# Antibody Fv designs against Veg protein

The target was Veg protein from Bacillota.

Target sequence: MPDYNAIGEIKDSLEQCVGKKIKLKANGGRKKVIEKEGILENTYPSLFIIRVDESSFSQRFTFNYADVLTKTVELTLIDDKQWNLAAK

Starting Fv: VH: EVQLQQSGAELVKPGASVKISCKASGYTSLYSTSNWVKQSRGKSLEWIGYIIRYNGEPNYNQRFKGKATLTVDKSSSTAYIQLNSLTSEDSAVYYCARASIFTFRIMDYWGQGTSVTVSS VL: DIVMTQTTSSLSASLGDRVTISCRASQDIDNYLNWYQQKPDGTVKLLLYYASNLYSGVPSRFSGSGSGTDYSLTISNLEPEDIATYYCQQSDSDPWTFGGGTKLEIK

Co-folded model of the target and the binder:
Amino acid sequence: MPDYNAIGEIKDSLEQCVGKKIKLKANGGRKKVIEKEGILENTYPSLFIIRVDESSFSQRFTFNYADVLTKTVELTLIDDKQWNLAAK
Amino acid sequence: EVQLQQSGAELVKPGASVKISCKASGYTSLYSTSNWVKQSRGKSLEWIGYIIRYNGEPNYNQRFKGKATLTVDKSSSTAYIQLNSLTSEDSAVYYCARASIFTFRIMDYWGQGTSVTVSS
Amino acid sequence: DIVMTQTTSSLSASLGDRVTISCRASQDIDNYLNWYQQKPDGTVKLLLYYASNLYSGVPSRFSGSGSGTDYSLTISNLEPEDIATYYCQQSDSDPWTFGGGTKLEIK
């Protein structure tokens, strides 16, 4: 059964977390895993951006919401504030 | 509000198979994983694997490949574990647990557990 | 597999006490460390995730700390409902693995 609302629910949940610290784990190619800590900088209709600040520059990573759905990217909220998606 | 209801206890003979169900209510259907965890009497917990509810793609702890088969039925929001070729070492309580898609590394809701007893 | 060790298998304390439960990983798990509570009736609940993040609805008397290979769970002001077995679990690497558990009893 298709769930046409799953992408929308992911987007809505991420919108609530803009500005929060996120641990990012994503596949960077064959068997390469990218693990970074960053800030959920912003959300857009079809994608979101995580900013990773280095000592002298910032990197930005862009993902589609479907990447979360398929575990292509894994996000972990690491802010001290509680975050619970269970009700959704 | 998320609830995971597992099927009832099973008493089975060695060599048989058993299939345990885990029905989700609430909004856990397509964007979460269903995990399975085994607890033998008086012992710690062992992670069996998970299945992605969206696409039915399983990921197994290598120790349980061939022993366990994970499936989902999206229309009923139910996940299943089938345990094959049962021996006394398979006697345990089996839990299902939900993991959030945003944090696939966190099992935040657990079923009540299903006791499986394999007796000769 | 990453071995998770809880050296204290059983712990006895009085109501109102502060207790600390230790957990050690056989390698660095980058704070991917969760704590679960299993009540005597078998009910399992998540308490903390990513080493120190308190899960929604969990009382603030529970806290977590640690990094690398060494982690701990602290329960302040023990209450009767805290009678349970506490498990640490790493989610850094497949397969996910649990500690052996620490059973907390109230004197």

All structures and binding outcomes here were predicted by computation, and none was measured.

## The VL loops and CDR-H3

The first candidate combined VL Y32->R, Y50->H and S56->N (numbering is sequential along each chain). Its parent, the starting design, had no reliable pose, so what the old residues touched was unknown. Predicted affinity was lower. The candidate had no dependable placement either, leaving no contacts to explain the result.

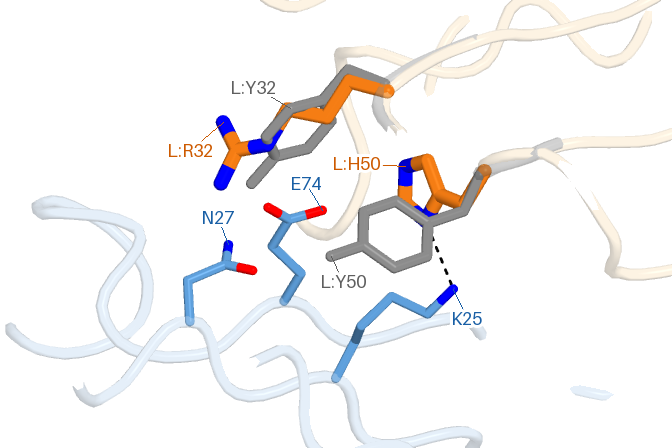
VL Y50->H and Y32->R near target K25, N27 and E74, with the old binder laid onto the new pose, old side chains in gray, new ones in orange and target residues in blue. Throughout, dashed lines are the polar contacts of just the one model drawn; the discussion ignores those that don't recur across predictions.

Next came VH R105->L in CDR-H3, with VL Y49->H in the framework and VL L54->V in CDR-L2, none of which had known partners. The set was predicted to be harmful. The pose remained uncertain, and the loss could not be traced to any one substitution.

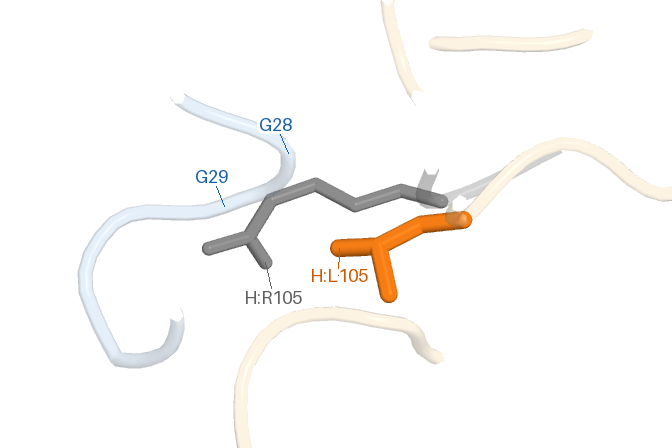
VH R105->L near target G28 and G29, with the old binder laid onto the new pose.

VH F102->D replaced an aromatic ring in CDR-H3, its contacts still undefined, with a short acidic side chain. The modelled interface deteriorated. Aspartate is costly to bury in a nonpolar site, but without a credible pose that explanation was only a guess.

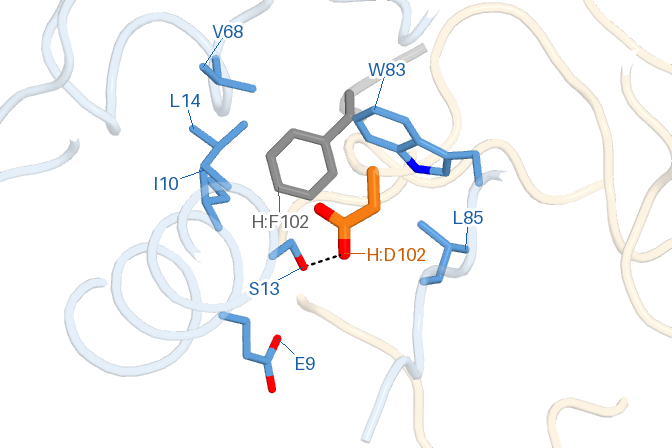
VH F102->D with target residues including I10, S13, L14 and V68.

VH I101->L was paired with VL Y55->H, again at positions with no established contacts. Predicted affinity fell. This candidate also failed to settle on the target, so the structure offered no reason.

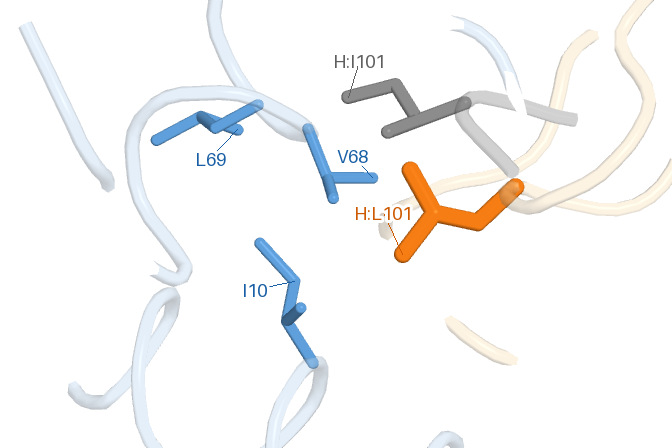
VH I101->L with target I10, V68 and L69.

## CDR-H1 and CDR-H3

VH Y31->I exchanged a CDR-H1 tyrosine of unknown contacts for a smaller, branched hydrocarbon. The modelled interface improved, and this candidate became the parent. A usable pose emerged, with VH I31 resting against A6, E9 and I10 on a target helix. Isoleucine probably fitted this partly nonpolar face more snugly than the bulky ring had.

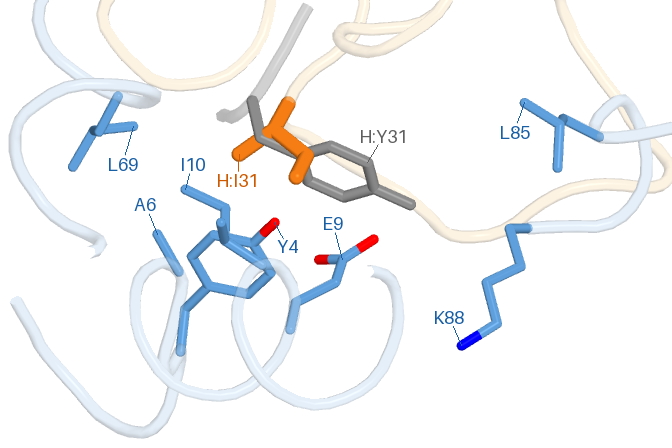
VH Y31->I with target residues including A6, E9, I10 and L69.

VH T103->N altered a CDR-H3 threonine that only grazed target L75 and L85. The substitution was predicted to be harmless but no real gain, and the parent was kept. The asparagine brushed target L75 and L77, and VH L30 picked up target N5. Meanwhile VL N53 lost target I78 and the D79 backbone, and VL L54 lost target Q82. The new amide had found no hydrogen bond, which may explain why so little changed overall.

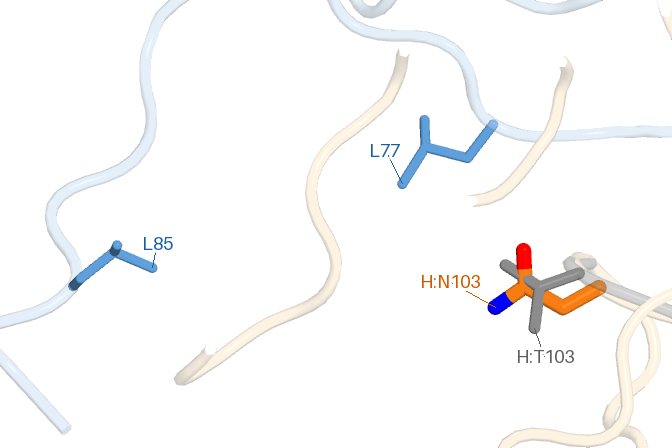
VH T103->N with target L77 and L85.

The following candidate combined VH T103->N with VH S32->R and T33->D. Neither old CDR-H1 residue had a lasting contact, and VH T103 again lay only loosely against target L75 and L85. Predicted affinity was higher, and all three were carried forward.

VH D33 formed a salt bridge with target K71, VH N103 hydrogen-bonded to target T76, and VH R32 had no regular partner. VH L30 settled against target N5 and A6, while hydrogen bonds from VL Y50 to target E37 and from VL N53 to the target D79 backbone disappeared. Since T103->N alone had been neutral, the gain probably needed at least one CDR-H1 change. The new charge pair was a plausible contributor, though it was not isolated.

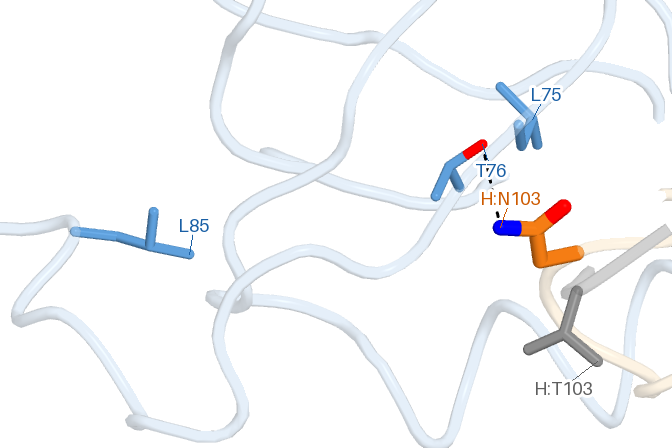
VH T103->N with target L75, T76 and L85.

VH F102->L trimmed a ring that lay against target S13, C17 and L77. Predicted affinity was essentially unchanged, and the substitution was not adopted. Leucine touched target S13 and L14, while VH Y54 lost target D3 and A6. In this parent, a smaller hydrophobic side chain could apparently stand in for the ring.

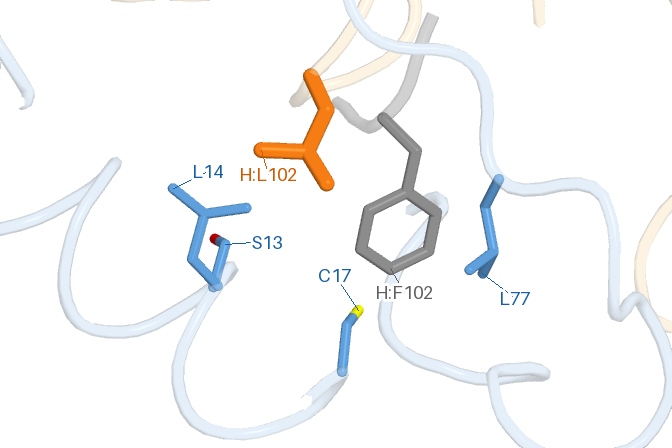
VH F102->L with target S13, L14, C17 and L77.

VH F104->W was introduced together with VL D92->E. The phenylalanine had leaned on target K71 and E74, whereas the CDR-L3 aspartate had no persistent contact. The pair was predicted to be helpful and gave the new parent.

VH W104 kept the same partners, and VL E92 remained free of steady contacts. Target E74 gained hydrogen bonds from VH N103 and VL Y32, along with packing from VH R105, although VL Y50 lost its hydrogen bond to target K23. The broader indole may have covered the hydrocarbon stems of K71 and E74 better and helped seat its neighbours. Neither substitution was tested alone, so the credit remained shared.

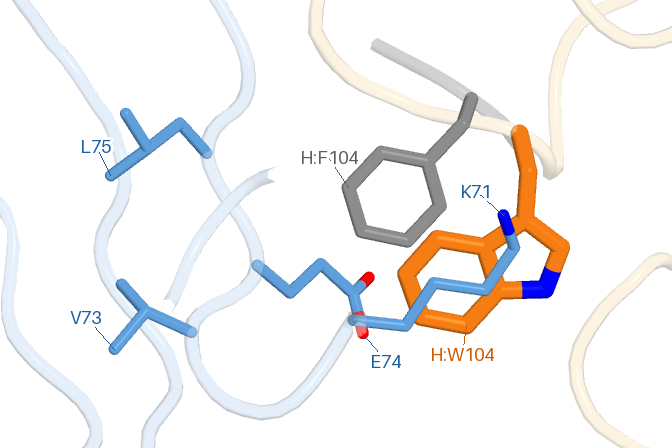
VH F104->W with target K71, V73, E74 and L75.

Another candidate combined VH L30->I, VH F102->L and the reversion VL E92->D. VH L30 had packed against target N5 and A6, with its backbone hydrogen-bonded to target E9. VH F102 now spanned target S13, L14, C17 and L75, and VL E92 had no stable partner. The modelled interface deteriorated sharply.

VH I30 only skimmed target A6, VH L102 retained just target L14, and VL D92 made no lasting contact. Target E74 lost its hydrogen bond from VH N103 and its packing from VH R105. New interactions, including those of VL D30 and Y50 with target K23, did not compensate. Thinner packing at both VH sites was a likely cause.

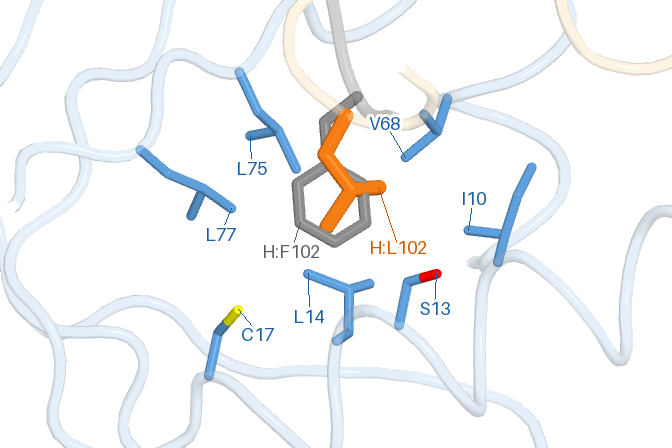
VH F102->L with target residues including S13, L14, C17 and L75.

VH L30->I was also tried with VH W104->K, changing both the leucine on target N5, A6 and E9 and the tryptophan on target K71 and E74. Predicted affinity dropped. The Fv adopted a different pose, in which neither new residue held a contact. Disturbing two separate footholds may have undone the arrangement, but their effects could not be separated here.

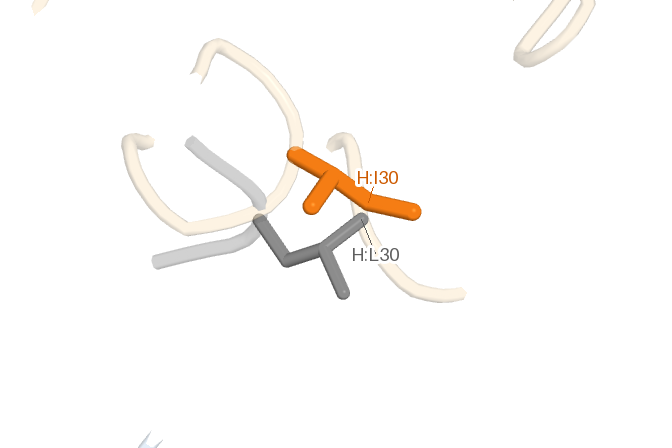
VH L30->I, with the old binder laid onto the new pose and no target residue close enough to be drawn.

## CDR-H2 and the neighbouring loops

VH I52->D and N55->D, both in CDR-H2, were combined with VL S91->G. The isoleucine had made only glancing contact with target K71, and the other two residues had no consistent partners. These changes were predicted to be very harmful.

VH D52 did form a salt bridge with target K71, and VL Y50 regained its hydrogen bond to target K23, while VH D55 and VL G91 stayed unengaged. However, VH L30 lost its hold on target N5, A6 and E9. Crowding acidic groups near VH D33 could have unsettled the loops, as could the flexible glycine. Whatever the cause, an extra salt bridge did not ensure a better prediction.

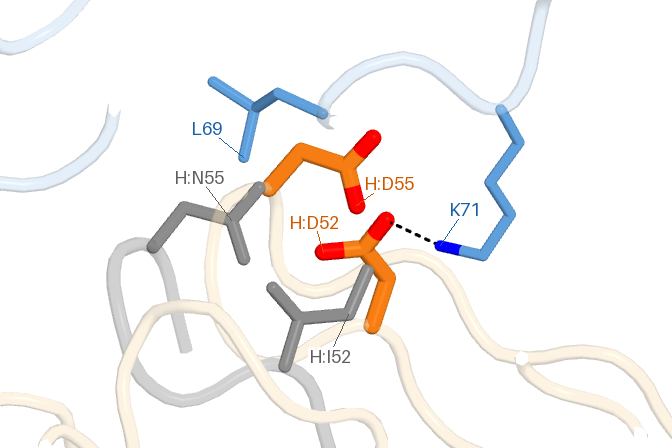
VH I52->D and N55->D with target L69 and K71.

VH W104->K was then made alone, removing the ring that covered target K71 and E74. Predicted affinity was much lower. The pose changed, and the lysine found no steady partner. Although it could in principle have paired with E74, it lacked a broad packing surface and may have been repelled by K71. This substitution was thus sufficient to disrupt the modelled pose without VH L30->I.

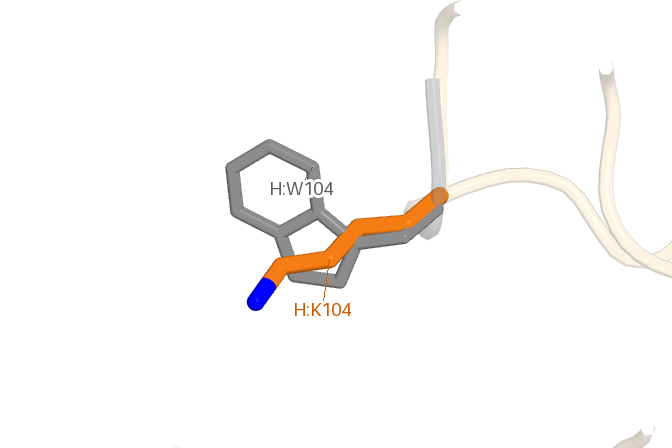
VH W104->K, with the old binder laid onto the new pose and no target residue close enough to be drawn.

VH F102->L was likewise made alone in this parent, where the ring contacted target S13, L14, C17 and L75. The modelled interface deteriorated badly. Leucine kept S13 and L14 but reached neither C17 nor L75. VH L30 came away from target N5 and A6, and VH N103 lost its hydrogen bond to target E74, although VL D30 and Y50 gained polar contacts with target K23.

The same substitution had been neutral before VH F104->W and VL D92->E. The ring's reach from helix to strand therefore seemed to matter most once the contacts around target E74 had formed.

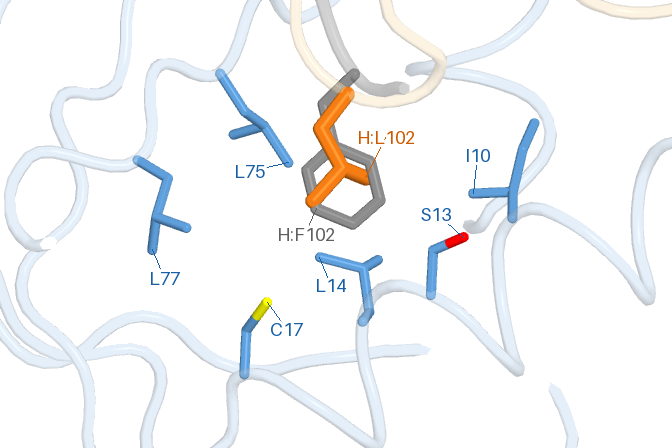
VH F102->L with target I10, S13, L14, C17, L75 and L77.

VH Y50->S removed a CDR-H2 ring that lay against target K71. This was predicted to be harmful. Serine made no stable contact. VH I101 gained target E9, and the hydrogen bond to target K23 passed from VL Y32 to VL Y50. The short side chain probably left the lysine's hydrocarbon stem less well covered.

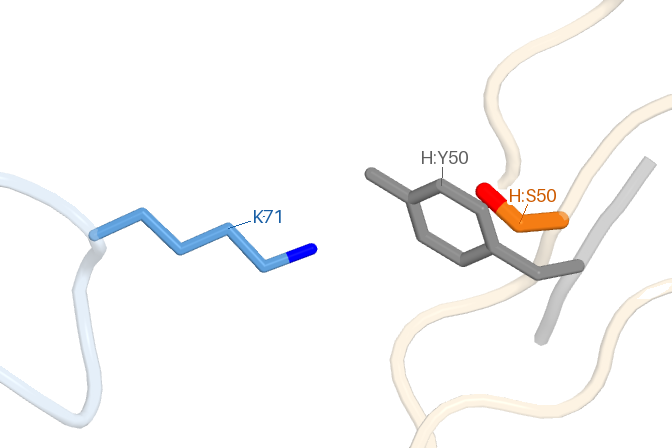
VH Y50->S with target K71.

VH L30->I and F102->L were combined with VL E92 left in place. The old leucine had engaged target N5, A6 and E9, and the phenylalanine target S13, L14, C17 and L75. Predicted affinity fell steeply.

The pose shifted, leaving VH I30 just brushing target A6 and VH L102 on target S13 and L14. VH S29, I31 and Y54 lost target E9, I10 and D3, respectively. Among the gains, VH I101 reached target I10 and VL D30 paired with target K23. F102->L alone had already caused a large predicted loss, so the cost of L30->I, if any, remained unknown.

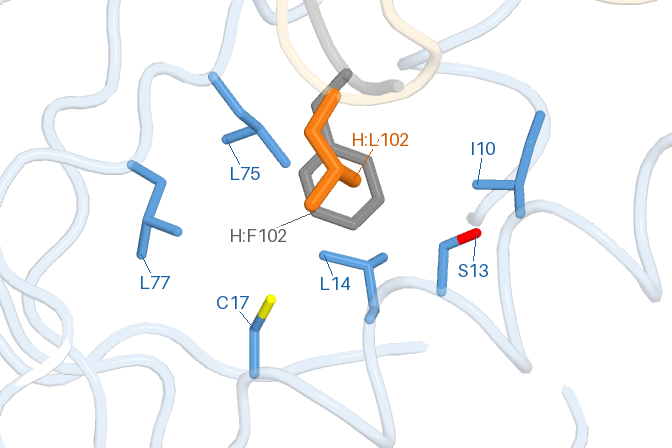
VH F102->L with target residues including S13, L14, C17 and L75.

## The whole interface

The best design carried VH Y31->I, S32->R, T33->D, T103->N and F104->W, plus VL D92->E. Its modelled interface was far better than that of the start, though it was predicted with only moderate confidence.

Final Fv: VH: EVQLQQSGAELVKPGASVKISCKASGYTSLIRDSNWVKQSRGKSLEWIGYIIRYNGEPNYNQRFKGKATLTVDKSSSTAYIQLNSLTSEDSAVYYCARASIFNWRIMDYWGQGTSVTVSS VL: DIVMTQTTSSLSASLGDRVTISCRASQDIDNYLNWYQQKPDGTVKLLLYYASNLYSGVPSRFSGSGSGTDYSLTISNLEPEDIATYYCQQSESDPWTFGGGTKLEIK

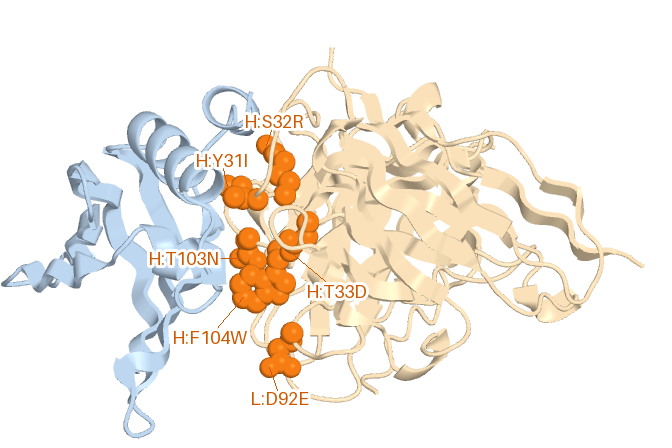
The final complex, with the target in pale blue, the Fv in pale orange and side chains that differ from the start as orange spheres.

The predictions favoured nonpolar cover along the target's helical face. VH I31 had the clearest support, packing against target A6, E9 and I10, with VH L30 and Y54 alongside and VH S29 hydrogen-bonded to E9. At VH 102 they favoured phenylalanine, large enough to span target S13, L14, C17 and L75.

Around target K71 and E74, they favoured aromatic surfaces with well-placed polar partners. VH Y50 and W104 covered K71, and VH D33 paired with its charge. E74 lay against VH W104, formed a salt bridge with VH R105, and accepted hydrogen bonds from VH N103 and VL Y32. VH N103 also bonded to target T76 and the L75 backbone. VL Y49, Y50 and N53 extended the interface over target T76, L77, K23 and I78, though their individual contributions were not tested.

The predictions argued against shrinking the rings at VH 50 and 102, placing a charge at VH 102 or 104, and adding acids to CDR-H2 together with glycine at VL 91. Salt bridges gained at the expense of packing on the target helix did not pay off in these models.